# Nanobody design against prefoldin subunit beta

The target is prefoldin subunit beta from a Candidatus Aenigmatarchaeota archaeon.

Target sequence: MMTDQEQAQLVGQAQSYQQQMQNFMVQKETLNMQLMEVKKAIEDLEGTNDAEVYKISGPLLIKTKQADAQKELKEKQELLEARVKNIDKKETQIKEKIEEIREKLTKGSGASAG

Starting nanobody, numbered sequentially along the chain: QVQLVESGGGLVQPGGSLRLSCAASGFTLEFYNNYWVRQAPGKGPEWLSHMSDFDGSTKYTDSVKGRFTISRDNAKNTLYLQMNSLKPDDTAVYYCVAGDDELGLNQYWGQGTQVTVSS

The predicted pose of the binder on its target:
């Protein structure tokens, strides 16, 4: 049913999806590290009574209101959490795609005869 | 194997329209940021349009806003650029690009399609 050329194309596609999965896992690790840093910053900010704090902006240290910093950090936390969920969705869909390809390879290679 | 293949370029008169297509294989366009980039003779690359990998939202550079529309058909894994009200200044090679902004990993480019706007 399946030609050697078709089988080789499916193997290549599976390998490509596996590499993409690994890249998304690295991306998720980076986002989770950023999320931990933001959560720690929010926790530390809640523990201070100062009305003003300093924000790093490239090479600059900029004085800002505590309330504005807290709002900014909470917005960043929500964005990072949403991005992690988006990567989870991509990982799930890629796993399904890889399984579909493996089923085609198993059925098309004559596995039922072997 | 990952591939992006543009098509739909050609010669068109000023004021005309073209629709470019970019077919992807080996990866899912929806999982990446999608862009259209053009390079005119003697100029550097111009990043025209972006479709977000997060929510599908679109952005355009000022030179094409209101005239060009990026869209994607996920079932066909194909990106489109609808170009209306074309001007001679739109003459360029047009590339589709798919990439991952977060780490700068996985940036895929097509070979480009020529668009020429001339009377």

Every structure and effect on binding described here is computed, not measured in an experiment.

## CDR2 and the neighboring loops

Step 1 combines Asp53Arg in CDR2 with Asn106Asp in CDR3, and the calculation strongly disfavors it. In the starting design, our initial template, Asp53 forms a salt bridge with target Lys90, and Asn106 hydrogen-bonds to target Asn23. The variant cannot be placed reliably, but arginine facing lysine would plausibly turn attraction into repulsion.

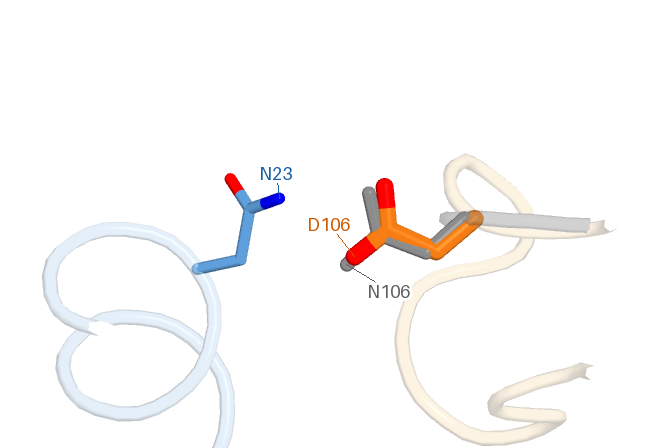
Asn106Asp near target Asn23, with the variant laid onto the earlier pose; in close-ups, old side chains are gray, new ones orange and target residues blue. Dashes in these pictures mark polar contacts in a single prediction; the description keeps to bonds found in a majority of the models.

With Gly26Met and Phe31Leu in CDR1, plus Asp53Gly, step 2 is predicted to bind more weakly. The template's Gly26 backbone hydrogen-bonds to target Ser16 and Gln20, while Phe31 lies against target Phe24, Lys90, Gln93 and Ile94. No dependable pose emerges; losing the ring or the salt bridge could each contribute.

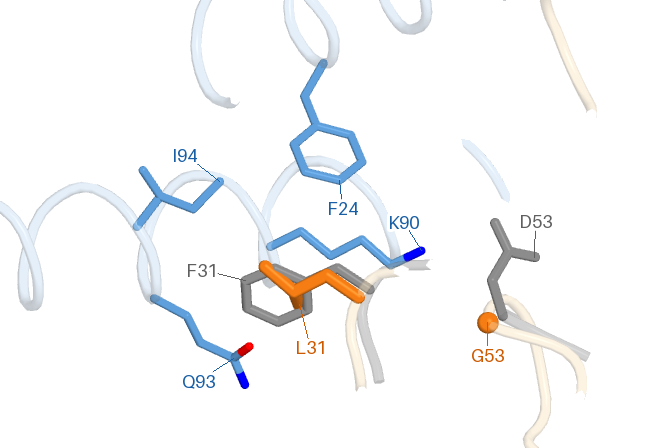
Phe31Leu and Asp53Gly, with target Phe24, Lys90, Gln93 and Ile94.

Step 3 pairs Phe54Gly in CDR2 with Glu102Leu in CDR3 and leaves predicted binding essentially unchanged. Glycine gives up the ring's packing on target Leu79, Ala82, Arg83 and Asn86. Leu102 trades a salt bridge to target Arg83 for contact with target Gln27 and Leu31. The pose shifts, and the binder's Thr28 takes over hydrogen bonding to target Gln20, so gains may offset losses. The template stays.

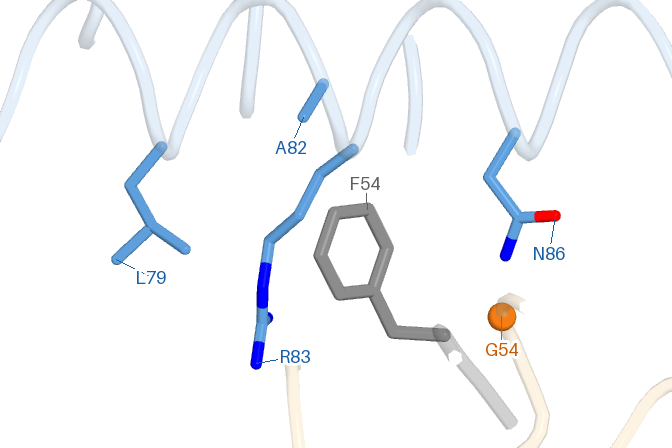
Phe54Gly, with target Leu79, Ala82, Arg83 and Asn86.

The calculation disfavors step 4, Phe54Leu with Asp100His in CDR3. These replacements alter the ring's packing and Asp100's hydrogen bond to target Gln27, and the resulting pose is uncertain. Since step 3 tolerates glycine at 54, a smaller side chain there is not a sufficient explanation.

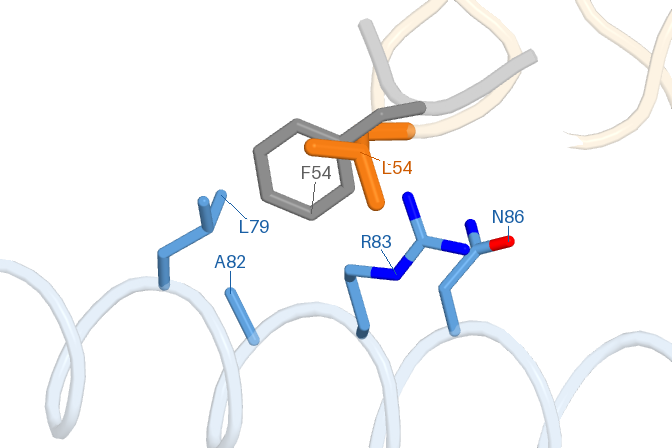
Phe54Leu, with target Leu79, Ala82, Arg83 and Asn86.

## CDR1 and CDR3 along the target helices

Step 5, Phe31Val with Tyr108Arg in CDR3, is predicted to bind more weakly. Tyr108 only grazes target Gln20, whereas Phe31 is well packed and its backbone hydrogen-bonds to target Lys90. Without a trustworthy pose, a reasonable guess is that valine is too short to fill the ring's place.

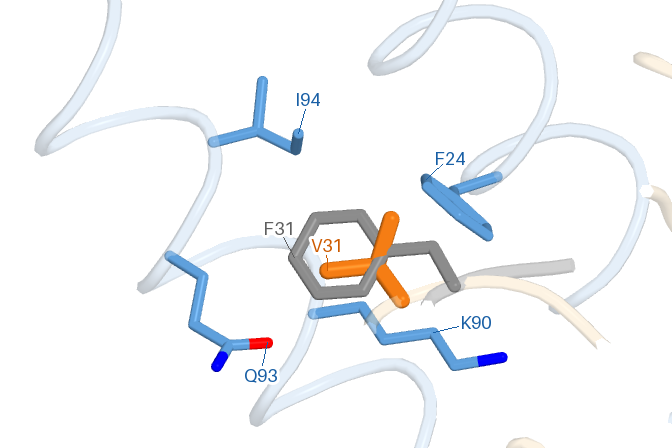
Phe31Val, with target Phe24, Lys90, Gln93 and Ile94.

Step 6 introduces Phe31Trp and, in CDR3, Leu103Asp, and is strongly favored by the calculation. Tryptophan keeps phenylalanine's contacts, reaches target Tyr17 and adds a hydrogen bond to target Gln93. Asp103 abandons leucine's packing on target Val26 and Gln27, and the binder's Asn106 loses its packing too. The larger ring, with its NH donor, is the likelier source of the gain, though it is not tested alone. This becomes the template.

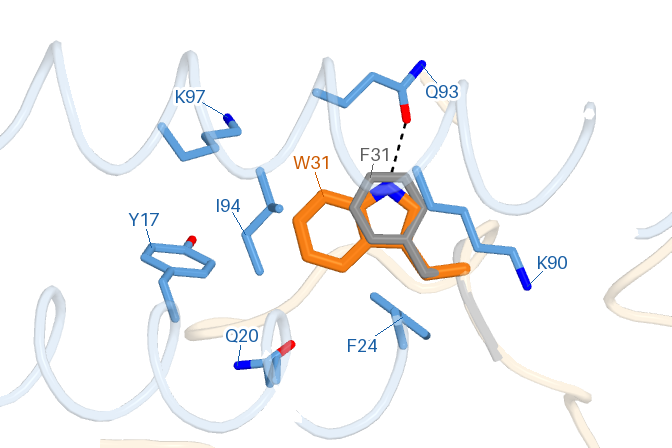
Phe31Trp, with target Tyr17, Gln20, Phe24, Lys90, Gln93, Ile94 and Lys97.

Tighter binding is predicted for step 7, which makes Thr28Asn and Asn33Asp in CDR1 along with Asp100Met. Position 28 remains peripheral, and 33 has no stable target contact before or after. Met100 exchanges the hydrogen bond to target Gln27 for packing against target Gln20, while the binder's Glu30 gains a hydrogen bond to target Gln93. A flexible, nonpolar chain may suit this uncharged surface better than a carboxylate. All three replacements carry forward.

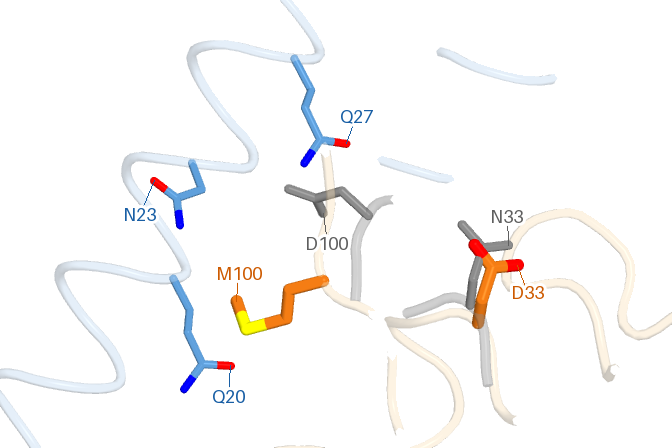
Asp100Met and Asn33Asp, with target Gln20, Asn23 and Gln27.

The calculation favors step 8, Phe27Met in CDR1 with Asp101Tyr in CDR3. Either residue at 27 only skims target Tyr17 and Gln20. Where Asp101 brushes target Gln27, Tyr101 hydrogen-bonds to it through the backbone and rests against target Arg83. The binder's Asp53 gains a salt bridge to that arginine and Met100 packs against target Gln27, although Glu30's hydrogen bond goes. Better seating of the loops may explain the gain, and both replacements enter the template.

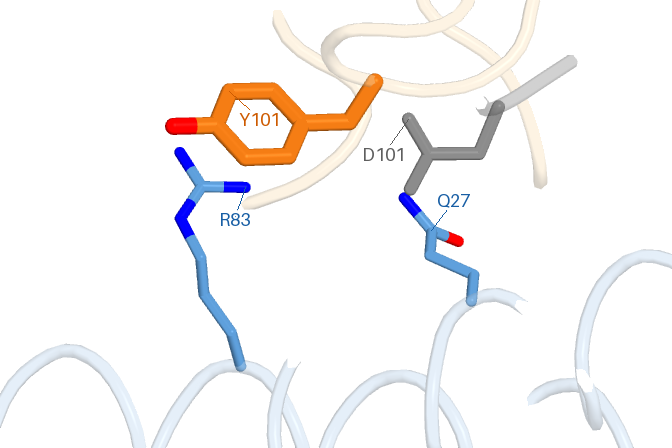
Asp101Tyr, with target Gln27 and Arg83 and the old binder laid onto the new pose.

Step 9 makes Tyr101Phe, Asn106Gln and Tyr108Phe, all in CDR3, with no appreciable change in predicted binding. Position 101 loses its contacts, and Asp53 its bridge to target Arg83. In apparent compensation, Gln106 hydrogen-bonds to target Asn23, Phe108 settles against target Gln20, and the binder's Asp103 and Leu105 engage the same helix. The template is kept.

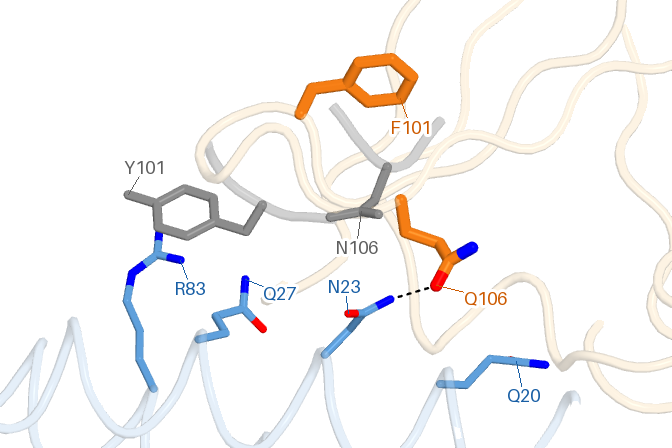
Asn106Gln and Tyr101Phe, with target Gln20, Asn23, Gln27 and Arg83.

## The aromatic contacts

Step 10, comprising Trp31Phe, Tyr32Trp in CDR1 and Tyr101Gly, is predicted to bind much more weakly. The template's Tyr32 hydrogen-bonds to target Gln20 and lies against target Phe24. The variant has no reliable pose. Phe31 supports one in the starting design, so extra bulk at 32 or the missing side chain at 101 may compound the reversion.

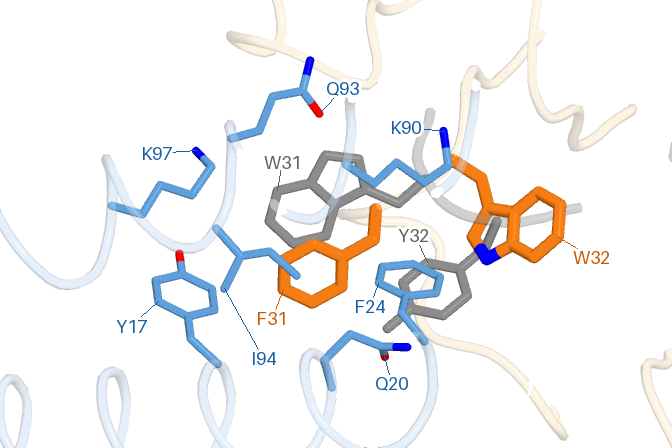
Trp31Phe and Tyr32Trp, with target Tyr17, Gln20, Phe24, Lys90, Gln93, Ile94 and Lys97.

Trp31Ser, Phe54Tyr and Tyr101Asp make up step 11, which the calculation strongly disfavors. The new contacts are uncertain. Serine cannot span tryptophan's patch between the helices, making it the leading suspect, but the same step removes the ring beside target Arg83 and adds a hydroxyl to the packed ring at 54.

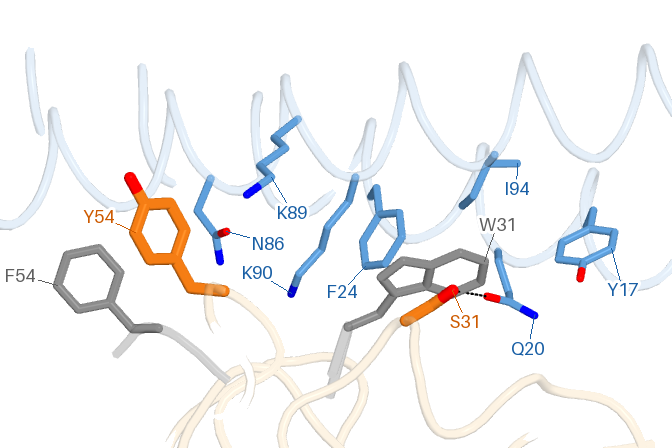
Trp31Ser and Phe54Tyr, with target Tyr17, Gln20, Phe24, Asn86, Lys89, Lys90 and Ile94.

Much weaker binding is predicted for step 12: Gly26Phe, Asn28Phe and Asp53Tyr. Phe26 keeps the backbone hydrogen bond to target Gln20 and adds packing on target Gln13, while Phe28 leans against target Lys97. Tyr53, however, makes only glancing contacts in place of the salt bridges to target Arg83 and Lys90, and the binder's Phe54 loses its packing on target Asn86. Peripheral packing seems a poor substitute for charge pairing.

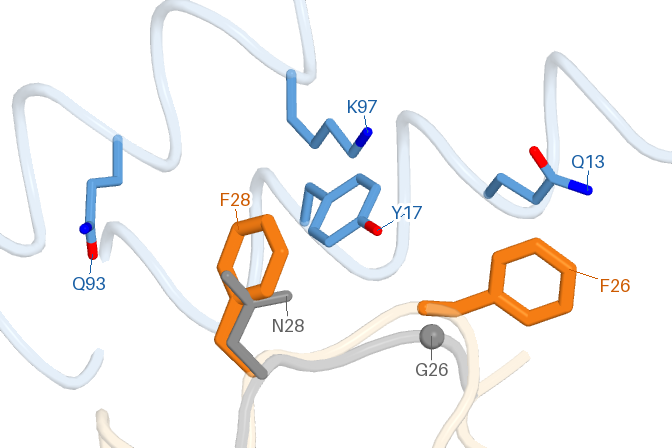
Gly26Phe and Asn28Phe, with target Gln13, Tyr17, Gln93 and Lys97.

## The surfaces around target Phe24 and Lys90

Step 13, Met100Gln with Tyr108Leu, is disfavored by the calculation. In the current template, Met100 nestles against target Asn23, Phe24 and Gln27; glutamine, similar in length but polar, scarcely reaches them. Leu108 loses a faint contact with target Gln20. Asp53's bridge to target Arg83 and Tyr101's backbone hydrogen bond also go, suggesting that methionine helps seat the loop.

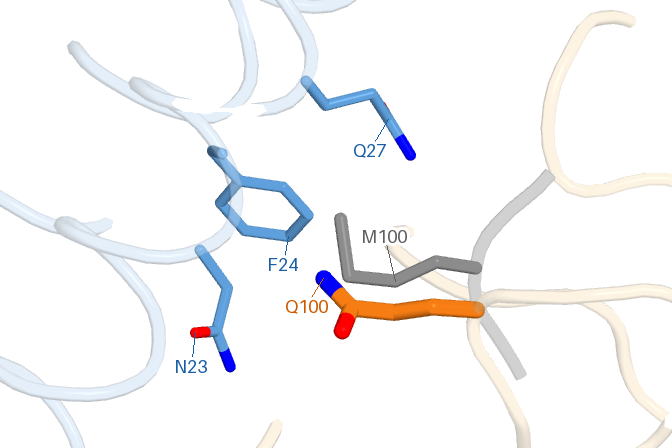
Met100Gln, with target Asn23, Phe24 and Gln27.

For step 14, Tyr32Arg with Asp53Val, the prediction is far weaker binding. Arginine removes the ring beside target Phe24, and valine cannot pair with target Arg83 or Lys90. Either could explain why no convincing pose is found.

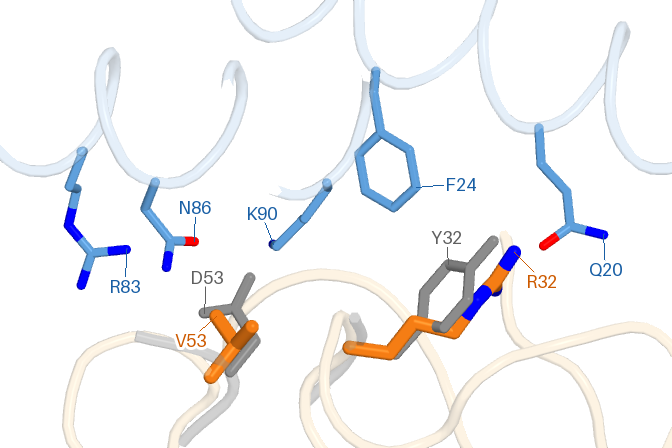
Tyr32Arg and Asp53Val laid onto the earlier pose, with target Gln20, Phe24, Arg83, Asn86 and Lys90.

The calculation strongly disfavors step 15, Glu30Phe in CDR1 with Asp53Asn. Glu30 has only a slight contact with target Gln93, and the variant's placement is unresolved. Asparagine keeps aspartate's shape without its charge, which points to electrostatics, although both replacements remove an acid near a basic stretch of the target.

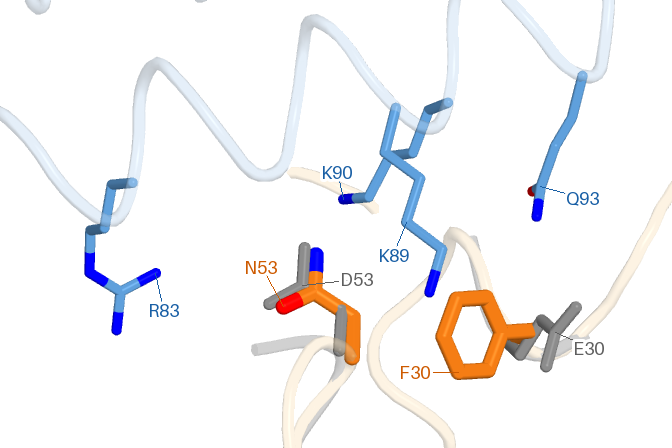
Asp53Asn and Glu30Phe laid onto the earlier pose, with target Arg83, Lys89, Lys90 and Gln93.

Step 16 combines Glu30Arg and Tyr32Leu and is predicted to bind much more weakly, again without a dependable pose. Leucine cannot supply tyrosine's hydrogen bond to target Gln20, and arginine may be repelled by nearby target lysines.

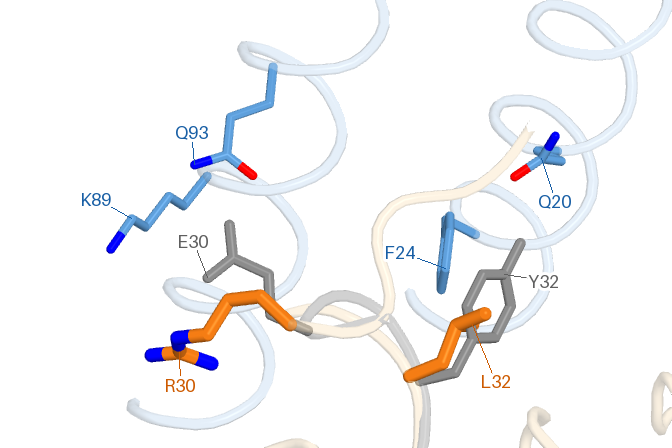
Tyr32Leu and Glu30Arg laid onto the earlier pose, with target Gln20, Phe24, Lys89 and Gln93.

Step 17, Tyr101Phe with Asn106Gly, is neither favored nor disfavored. As in step 9, position 101 disengages and Asp53 loses its bridge to target Arg83; Gly106 also drops a light contact with target Asn23. The binder's Asp103 now packs against and hydrogen-bonds to target Gln27, perhaps making up the difference. The template stands.

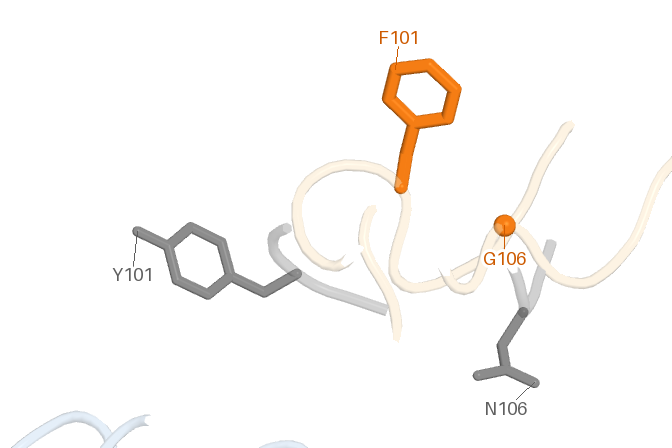
Tyr101Phe and Asn106Gly, with the old binder laid onto the new pose and no target residue close enough to draw.

## What the target asks of a binder

The best design is the step 8 template, carrying Phe27Met, Thr28Asn, Phe31Trp, Asn33Asp, Asp100Met, Asp101Tyr and Leu103Asp. It is predicted to bind much more tightly than the start, with a confidently modelled interface.

Its sequence: QVQLVESGGGLVQPGGSLRLSCAASGMNLEWYDNYWVRQAPGKGPEWLSHMSDFDGSTKYTDSVKGRFTISRDNAKNTLYLQMNSLKPDDTAVYYCVAGMYEDGLNQYWGQGTQVTVSS

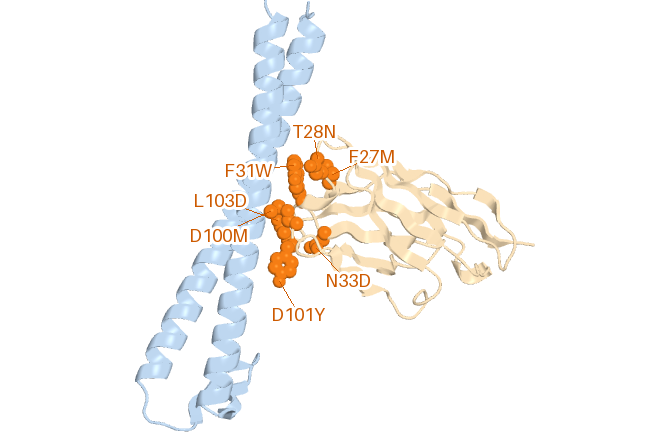
The whole final complex, with the target pale blue, the binder pale orange and side chains that differ from the start as orange spheres.

Because replacements always come in groups, each positional preference is an inference. The predictions favor tryptophan at binder position 31, bridging target Tyr17 and Phe24 on one helix and Lys90, Gln93 and Ile94 on the other. They also favor Tyr32 beside target Gln20 and Phe24, Asp53 paired with target Lys90 and Arg83, and nonpolar Met100 against target Asn23, Phe24 and Gln27. The binder's Gly26 backbone, Phe54 and Tyr101 complete the interface, though the contacts of the latter two appear dispensable when others form.

The calculation argues against shrinking position 31, replacing Tyr32, putting glutamine at 100, or removing the negative charge at 53, even in a design that gains aromatic packing at the rim.